Side-chain swaps in a minibinder designed against a bS18 alanine N-acetyltransferase

Target sequence: MISFRSMQTDDLQDLLIIEQMNSFSPWTSSQFTEAHNYIYVLLCESVVIGFVALTQSYDQAELQNFSIHRDYQNLGYGKRLLDFAFQHLSRDVKTIFLEVRVSNFTAIRLYHNLGFEEIGNRRDYYQTEFGREDALIMSVDINGS

Starting binder sequence: MTEYEELSALFRAVRPQLRRYRRLARRNGSSPGIEEAIRYLEELLVDLHDRMREFRRPPRPPR

In silico complex, binder last:
Amino acid sequence: MISFRSMQTDDLQDLLIIEQMNSFSPWTSSQFTEAHNYIYVLLCESVVIGFVALTQSYDQAELQNFSIHRDYQNLGYGKRLLDFAFQHLSRDVKTIFLEVRVSNFTAIRLYHNLGFEEIGNRRDYYQTEFGREDALIMSVDINGS
Amino acid sequence: MTEYEELSALFRAVRPQLRRYRRLARRNGSSPGIEEAIRYLEELLVDLHDRMREFRRPPRPPR
């Protein structure tokens, strides 16, 4: 059974595990703790298998981090988690932003399916095993335009 | 109108212009003028995004 909710303190170890399996530069325990109020989690049978950190300020939201446990990827759960999180944004939010590795084709496809468009890039922004790669900056307008 | 509101409005005004030039590039093929306009608009949108971020609290670590 798949469910969604706000992060709870007890989720921290599960988030660290997921982050460390998927990220080249994983968030630390303190980063998750500082973002606690901005994180939504995805659960399968009461086990945390994904998360998204979504901040908002003024009329903008930013997807700060987003990760699904490797064994649960490509099953449509990422879209469902993002839909859940976006539904909780203030009606004052007009635009959602994100930054993503240019090589992350699966995530970019997902973001396009959610209506995001590229607006530019940051050269050599992310570390890789052999150097650096660009970040693609994407945004989507919401709540009227 | 606050400085933030001016940046946000300009961002929203520039995005349709970028869409138009990208469409022109697809239909008419690449030209130096169209490519230069696209690069300028992309750089402008990134700059506007960064300037709007300066109003954000709290700071976030690298992504």

The target was the [ribosomal protein bS18]-alanine N-acetyltransferase of a Porticoccaceae bacterium. The site lay mainly on its strands, where a nonpolar patch (F97, I119, G120, I137) was bordered by acidic residues (E62, E99, E117, D141) and by a loop bearing Y58 and D59. The 63-residue binder met this surface with two helices and an arginine- and proline-rich tail. All structures and outcomes here are computed predictions, with no experimental test behind them. Each trial was compared with the working design, meaning the best so far, which at first was the starting binder. Swap positions always refer to the binder.

Trial 1 combined E to Y at position 42, F to W at position 55 and P to F at position 62, after which the binder was predicted to lose affinity. Binder E42 had rested on target G120 and binder F55 on target Y58, while binder P62 only grazed target W27. The variant could not be placed reliably, so its contacts were unknown. All three replacements were bulkier, making crowding a possible cause, but none could be singled out. The swaps were dropped.

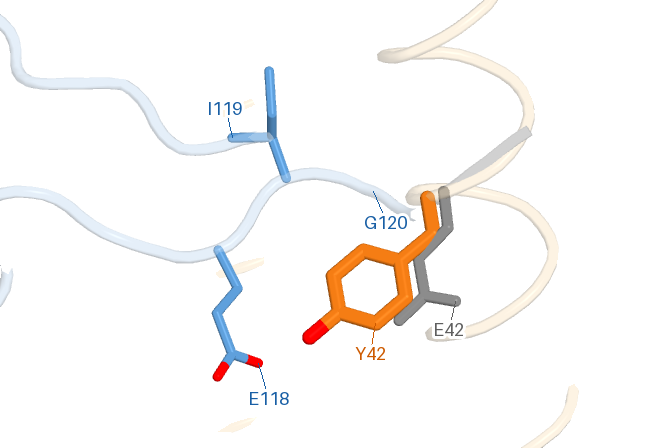
E to Y at binder position 42 near target E118, I119 and G120, with the old side chain in gray, the new one in orange and target residues in blue. Each close-up shows one of several predicted models, with close polar atoms joined by dashes; some don't hold up in repeat predictions, and the text doesn't count them.

Trial 2 evaluated R to P at position 15, R to N at position 56 and R to N at position 60, which hurt predicted binding severely. These arginines had formed salt bridges, binder R15 with target E117 and D141, binder R56 with target E62, and binder R60 with target E34. No dependable pose emerged. Removing so much positive charge opposite an acidic surface may have contributed, as may placing proline inside the first helix. The set was discarded.

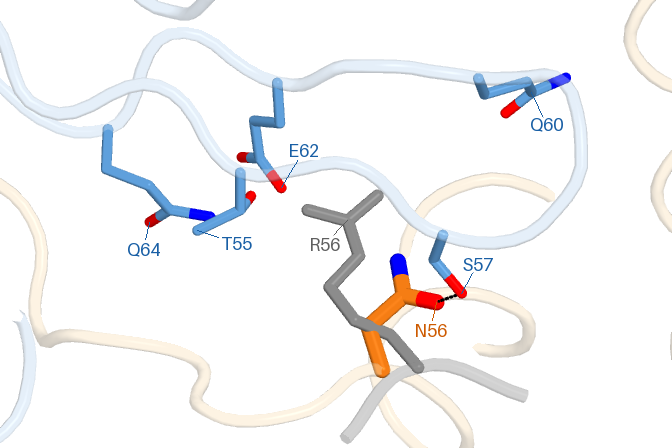
R to N at binder position 56, with target S57, Q60, E62 and Q64.

Trial 3, H to Y at position 49, was a predicted upgrade to binding. The histidine had lain against target F97. Tyrosine kept that contact, reached target I137 and E99, and hydrogen-bonded to E99. A longer aromatic side chain tipped with a hydroxyl probably suited this boundary between nonpolar and acidic surface. The tail also gained backbone hydrogen bonds to target S57 and Q64, while binder R53 lost its bridge to target E62. Y49 entered the working design.

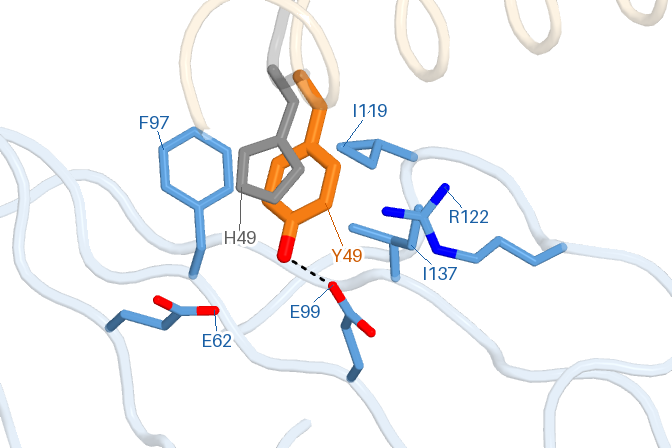
H to Y at binder position 49, with target E62, F97, E99 and I137.

In trial 4, the variant with E to Q at position 42 gave parity in predicted affinity. In the working design the glutamate only brushed target I119 and G120, whereas glutamine settled against G120. Neither formed a salt bridge, so the charge apparently mattered little here. The swap was not retained.

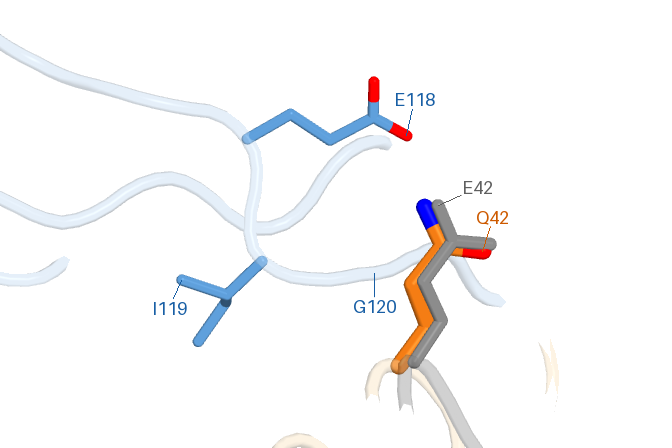
E to Q at binder position 42, beside target E118, I119 and G120.

Taken on its own, R to K at position 53 in trial 5 appeared binding-neutral in the prediction. Lysine preserved the salt bridge to target E99 and added one to target E62, but like arginine it sat near the positive target R122. Either basic side chain seemed able to serve this acidic pair, and arginine stayed.

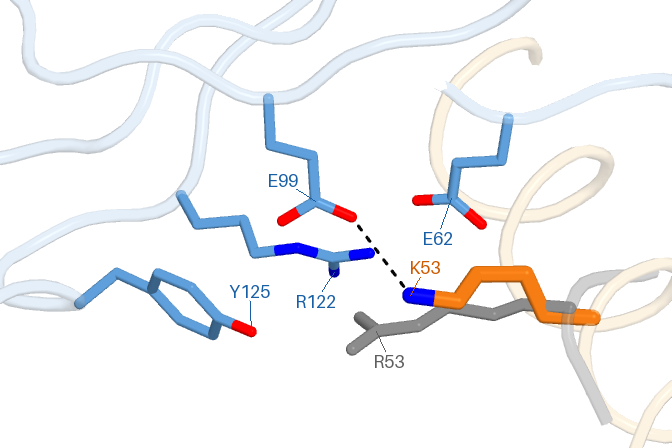
R to K at binder position 53, among target E62, E99 and R122.

After R to P at position 56 in trial 6, predicted affinity was about level with the working design. The arginine had touched target S57, hydrogen-bonded to target Q60 and bridged to target E62. Proline offered only a backbone hydrogen bond to S57. Binder R53 picked up the bridge to E62, which may have compensated, and proline was perhaps tolerable because it fell at the end of the helix. The working design was unchanged.

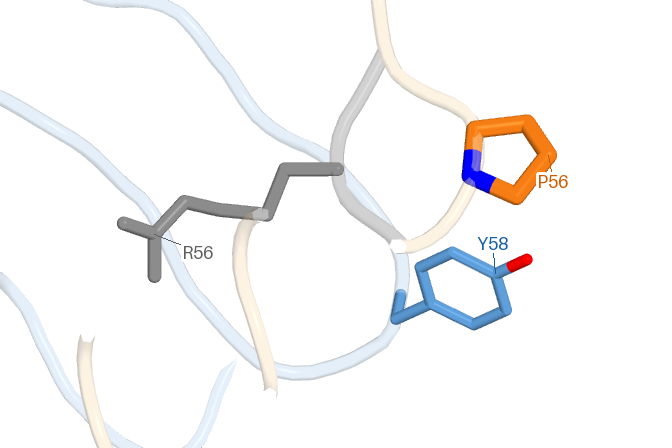
R to P at binder position 56 near target Y58, with the old binder laid onto the new pose.

Trial 7 examined Y to Q at position 4, which neither helped nor hurt predicted binding. The tyrosine had covered target Y58, D59 and Q60, hydrogen-bonding to the latter two. Glutamine kept contact with Y58 and bonded to target S57 instead, while binder E5 and S8 also came against Y58. This loop seemed to accept more than one arrangement. The swap was set aside.

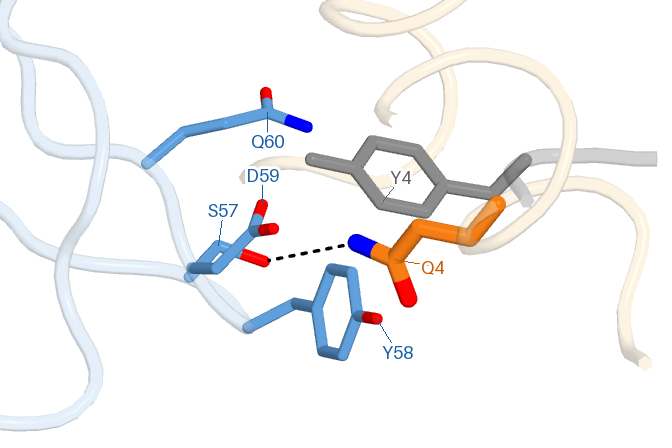
Y to Q at binder position 4, facing target S57, Y58, D59 and Q60.

Trial 8 brought together Y to F at position 4, P to V at position 58 and P to Y at position 61, and amounted to an upgrade in modelled binding. Binder F4 stayed against target Y58 and Q60 without the tyrosine's hydrogen bonds. Binder V58 lay on target E62, giving up the proline's contacts with target Y38, T55 and Q64. At position 61, where proline had touched target W27, tyrosine met both W27 and Q31 and hydrogen-bonded to target E34. Binder Y49 and R53 also engaged target E62. A better-anchored tail was a plausible explanation, although this trial could not divide the credit. All three swaps were carried forward.

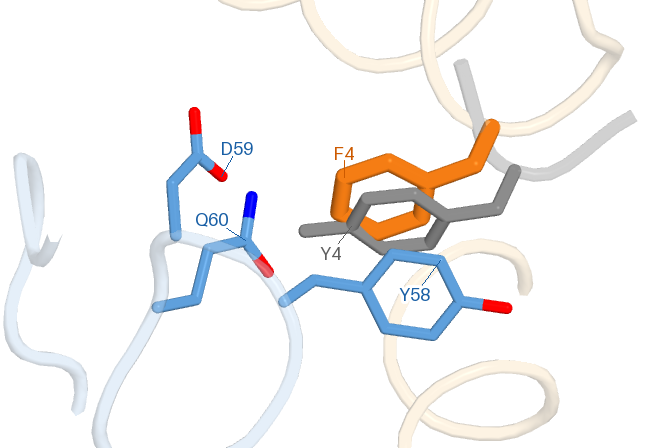
Y to F at binder position 4, facing target Y58, D59 and Q60.

In trial 9, the variant carrying F to Y at position 11 was computed to match the working design in affinity. Both rings rested on target F97 and I119, and the added hydroxyl bonded to target S139. That bond may only have repaid the cost of taking the hydroxyl out of water. Phenylalanine was kept.

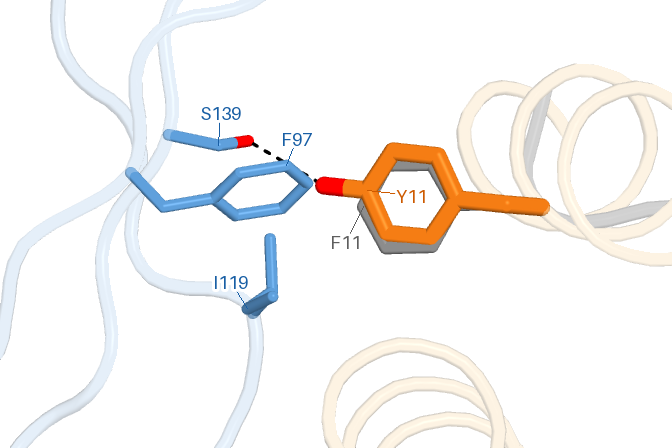
F to Y at binder position 11, with target F97, I119 and S139.

By itself, L to F at position 45 in trial 10 appeared to disfavor predicted binding. Phenylalanine contacted target I119 as leucine had, without finding a new partner. Farther away, the tail lost its contact with target E62 and its hydrogen bonds to target E34 and N65. The larger, stiffer ring may have shifted the binder's seating, though the local contacts did not explain the loss. Leucine remained.

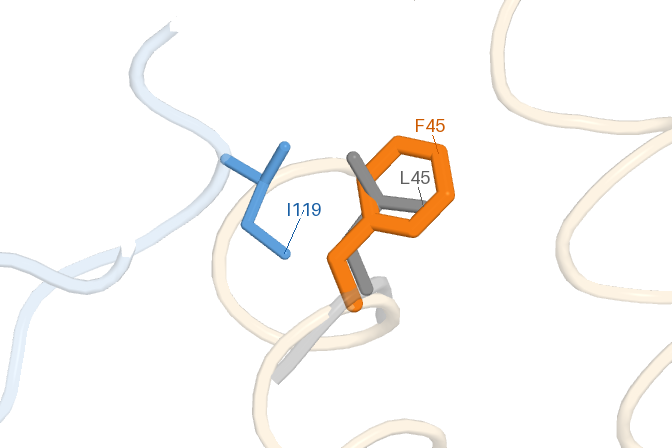
L to F at binder position 45, against target I119.

After Y to H at position 61 in trial 11, the binder was expected to have lower affinity than the working design. Histidine made no persistent contact, forfeiting the tyrosine's packing on target W27 and Q31 and its hydrogen bond to target E34. The smaller, more polar ring probably could not hold the tail against this surface. Y61 was retained.

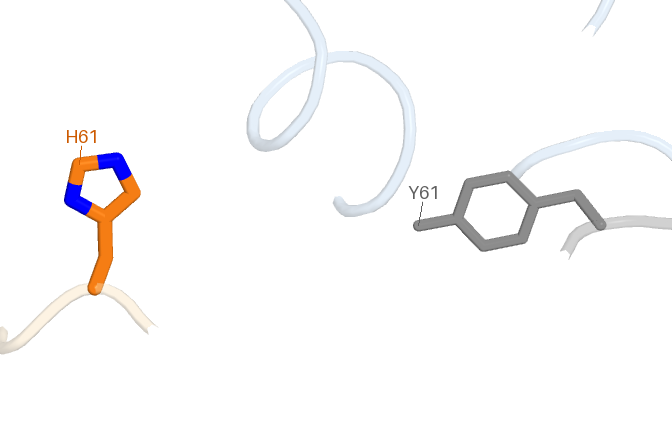
Y to H at binder position 61, with the old binder laid onto the new pose and no target residue close enough to be drawn.

Trial 12 assessed R to E at position 12, V to L at position 46 and R to A at position 63, which together hurt modelled binding. Binder R12 had been only loosely engaged, but glutamate there put a negative charge near target D141. Binder L46 covered target G120 and I137 just as valine had. Binder A63 had no lasting contact, whereas the arginine had hydrogen-bonded to target N65 and the backbone of target F66. Charge repulsion and a loosened tail were both possible causes. None of the swaps was kept.

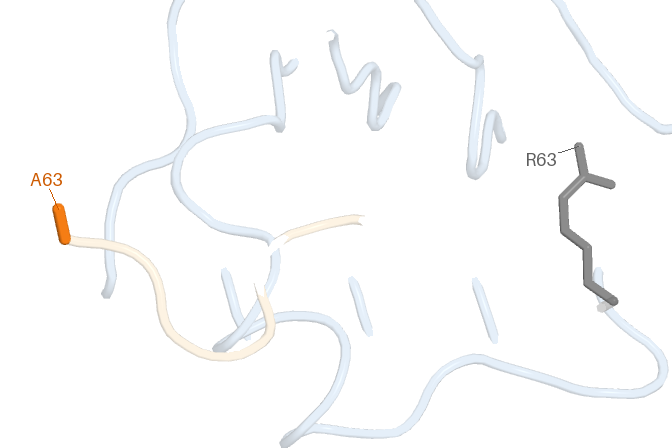
R to A at binder position 63, with the old binder laid onto the new pose and no target residue near enough to appear.

Trial 13 joined R to L at position 15, E to Q at position 42 and F to V at position 55, and counted as a predicted upgrade. Leucine surrendered the arginine's salt bridges to target E117 and D141 and its hydrogen bond to target S139, and only skimmed the surface. Binder V55 largely withdrew from target Y58, which binder R56 now contacted. Binder Q42 lay on target I119 as well as G120, and binder R12 regained a bridge to target D59, while the tail lost its bonds to target E34 and N65. These contacts did not readily explain the gain. Glutamine at 42 had been neutral alone on an earlier design, and the other swaps were not isolated. All three joined the working design.

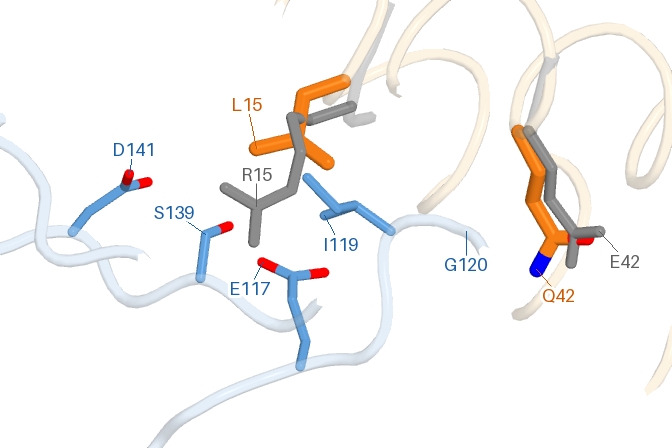
R to L at binder position 15 and E to Q at position 42, with target E117, I119, G120, S139 and D141.

In trial 14, the variant with F to K at position 11, V to G at position 46 and R to L at position 63 gave a large loss in predicted affinity. Binder F11 had covered target F97 and I119, and binder V46 had covered target G120 and I137. Binder R63 had touched target Y126 and bonded to the backbone of target L63 and E99. No trustworthy pose was obtained. A charge on the nonpolar patch, a helix-weakening glycine and the loss of the tail's hydrogen-bond donor could each have contributed. The set was dropped.

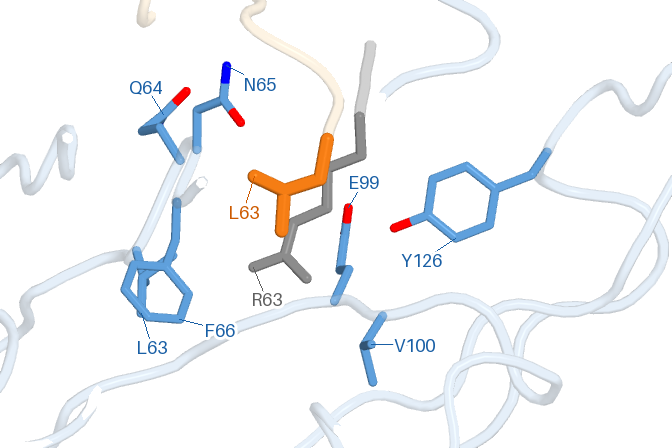
R to L at binder position 63, with target L63, E99 and Y126.

Taken together, R to Y at position 12, R to N at position 19 and Q to H at position 42 in trial 15 appeared to disfavor binding in the model. Binder Y12 exchanged the salt bridge to target D59 for a hydrogen bond to target T95. Binder N19 scarcely reached target E117, whereas the arginine had bridged to both E117 and D141. Binder H42 kept the contacts with target I119 and G120. With R15 already gone, losing further charge pairs from the first helix was a reasonable but unproven explanation. The working design stood.

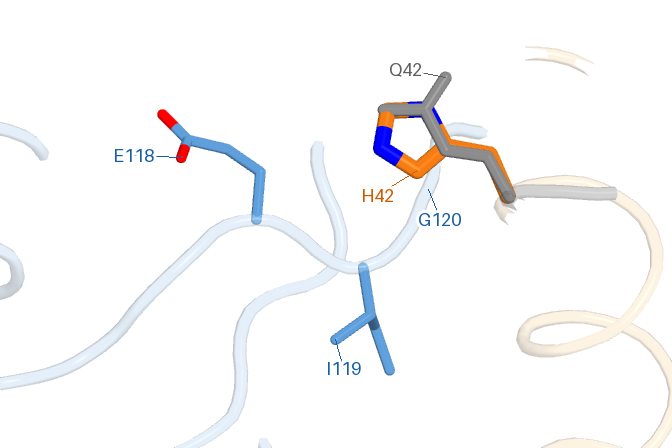
Q to H at binder position 42, beside target E118, I119 and G120.

After R to K at position 12, Q to E at position 42 and Y to W at position 61 in trial 16, predicted affinity was on a par with the working design. Binder K12 no longer bridged to target D59, and binder E42 touched target G120 but not I119. Binder W61 kept target W27 and Q31, spread onto A35, Y38, T55 and Q64, and hydrogen-bonded to E34. Its broader footprint may have offset the other changes, or each swap may have mattered little. They were not adopted.

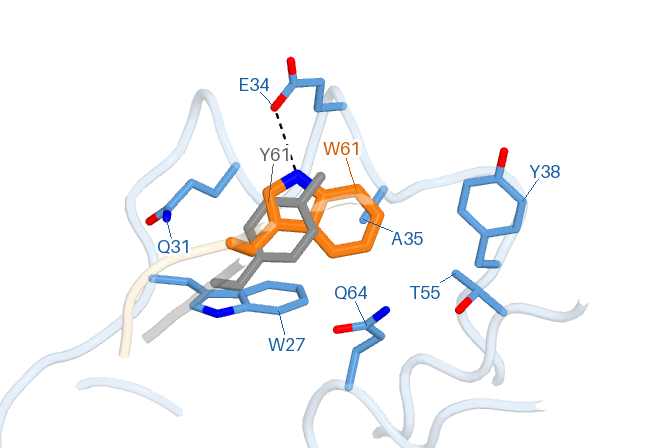
Y to W at binder position 61, with target W27, Q31, E34, Y38 and Q64.

The best design overall was the one from trial 13. It carried F4, L15, Q42, Y49, V55, V58 and Y61, had a confidently modelled interface, and was predicted to bind far better than the starting binder.

Final binder sequence: MTEFEELSALFRAVLPQLRRYRRLARRNGSSPGIEEAIRYLQELLVDLYDRMREVRRVPRYPR

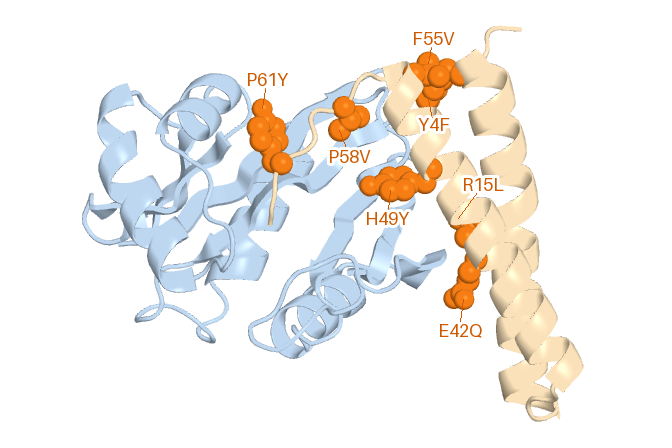
The final complex, with the target in pale blue, the binder in pale orange and the side chains that differ from the start as orange spheres.

Overall, the predictions favored a binder that covered target F97, I119, G120 and I137 with an aromatic ring (F or Y) at position 11 and aliphatic side chains at 45 and 46. At position 49 they favored tyrosine, which spanned that patch and target E62 and E99 and gave the only gain traced to a single swap. In the tail they favored a large aromatic at 61 against target W27 and Q31, with tyrosine preferred to histidine and tryptophan tolerated in combination. Around this core, the best model paired a basic residue (R or K) at 53 with target E62 and E99, binder R19 with target E117 and D141, binder R12 with target D59, and binder D50 with target R122, while binder R63 bonded to the target backbone. Not every salt bridge was needed, since those from positions 15 and 56 could be given up, and position 4 tolerated a nonaromatic residue, while 42 accepted either E or Q. The clearest things to avoid were phenylalanine at 45 and histidine at 61. On evidence from combined swaps only, the predictions also argued against proline or glycine within the helices, lysine at 11, glutamate at 12, and removing several acid-facing arginines at once.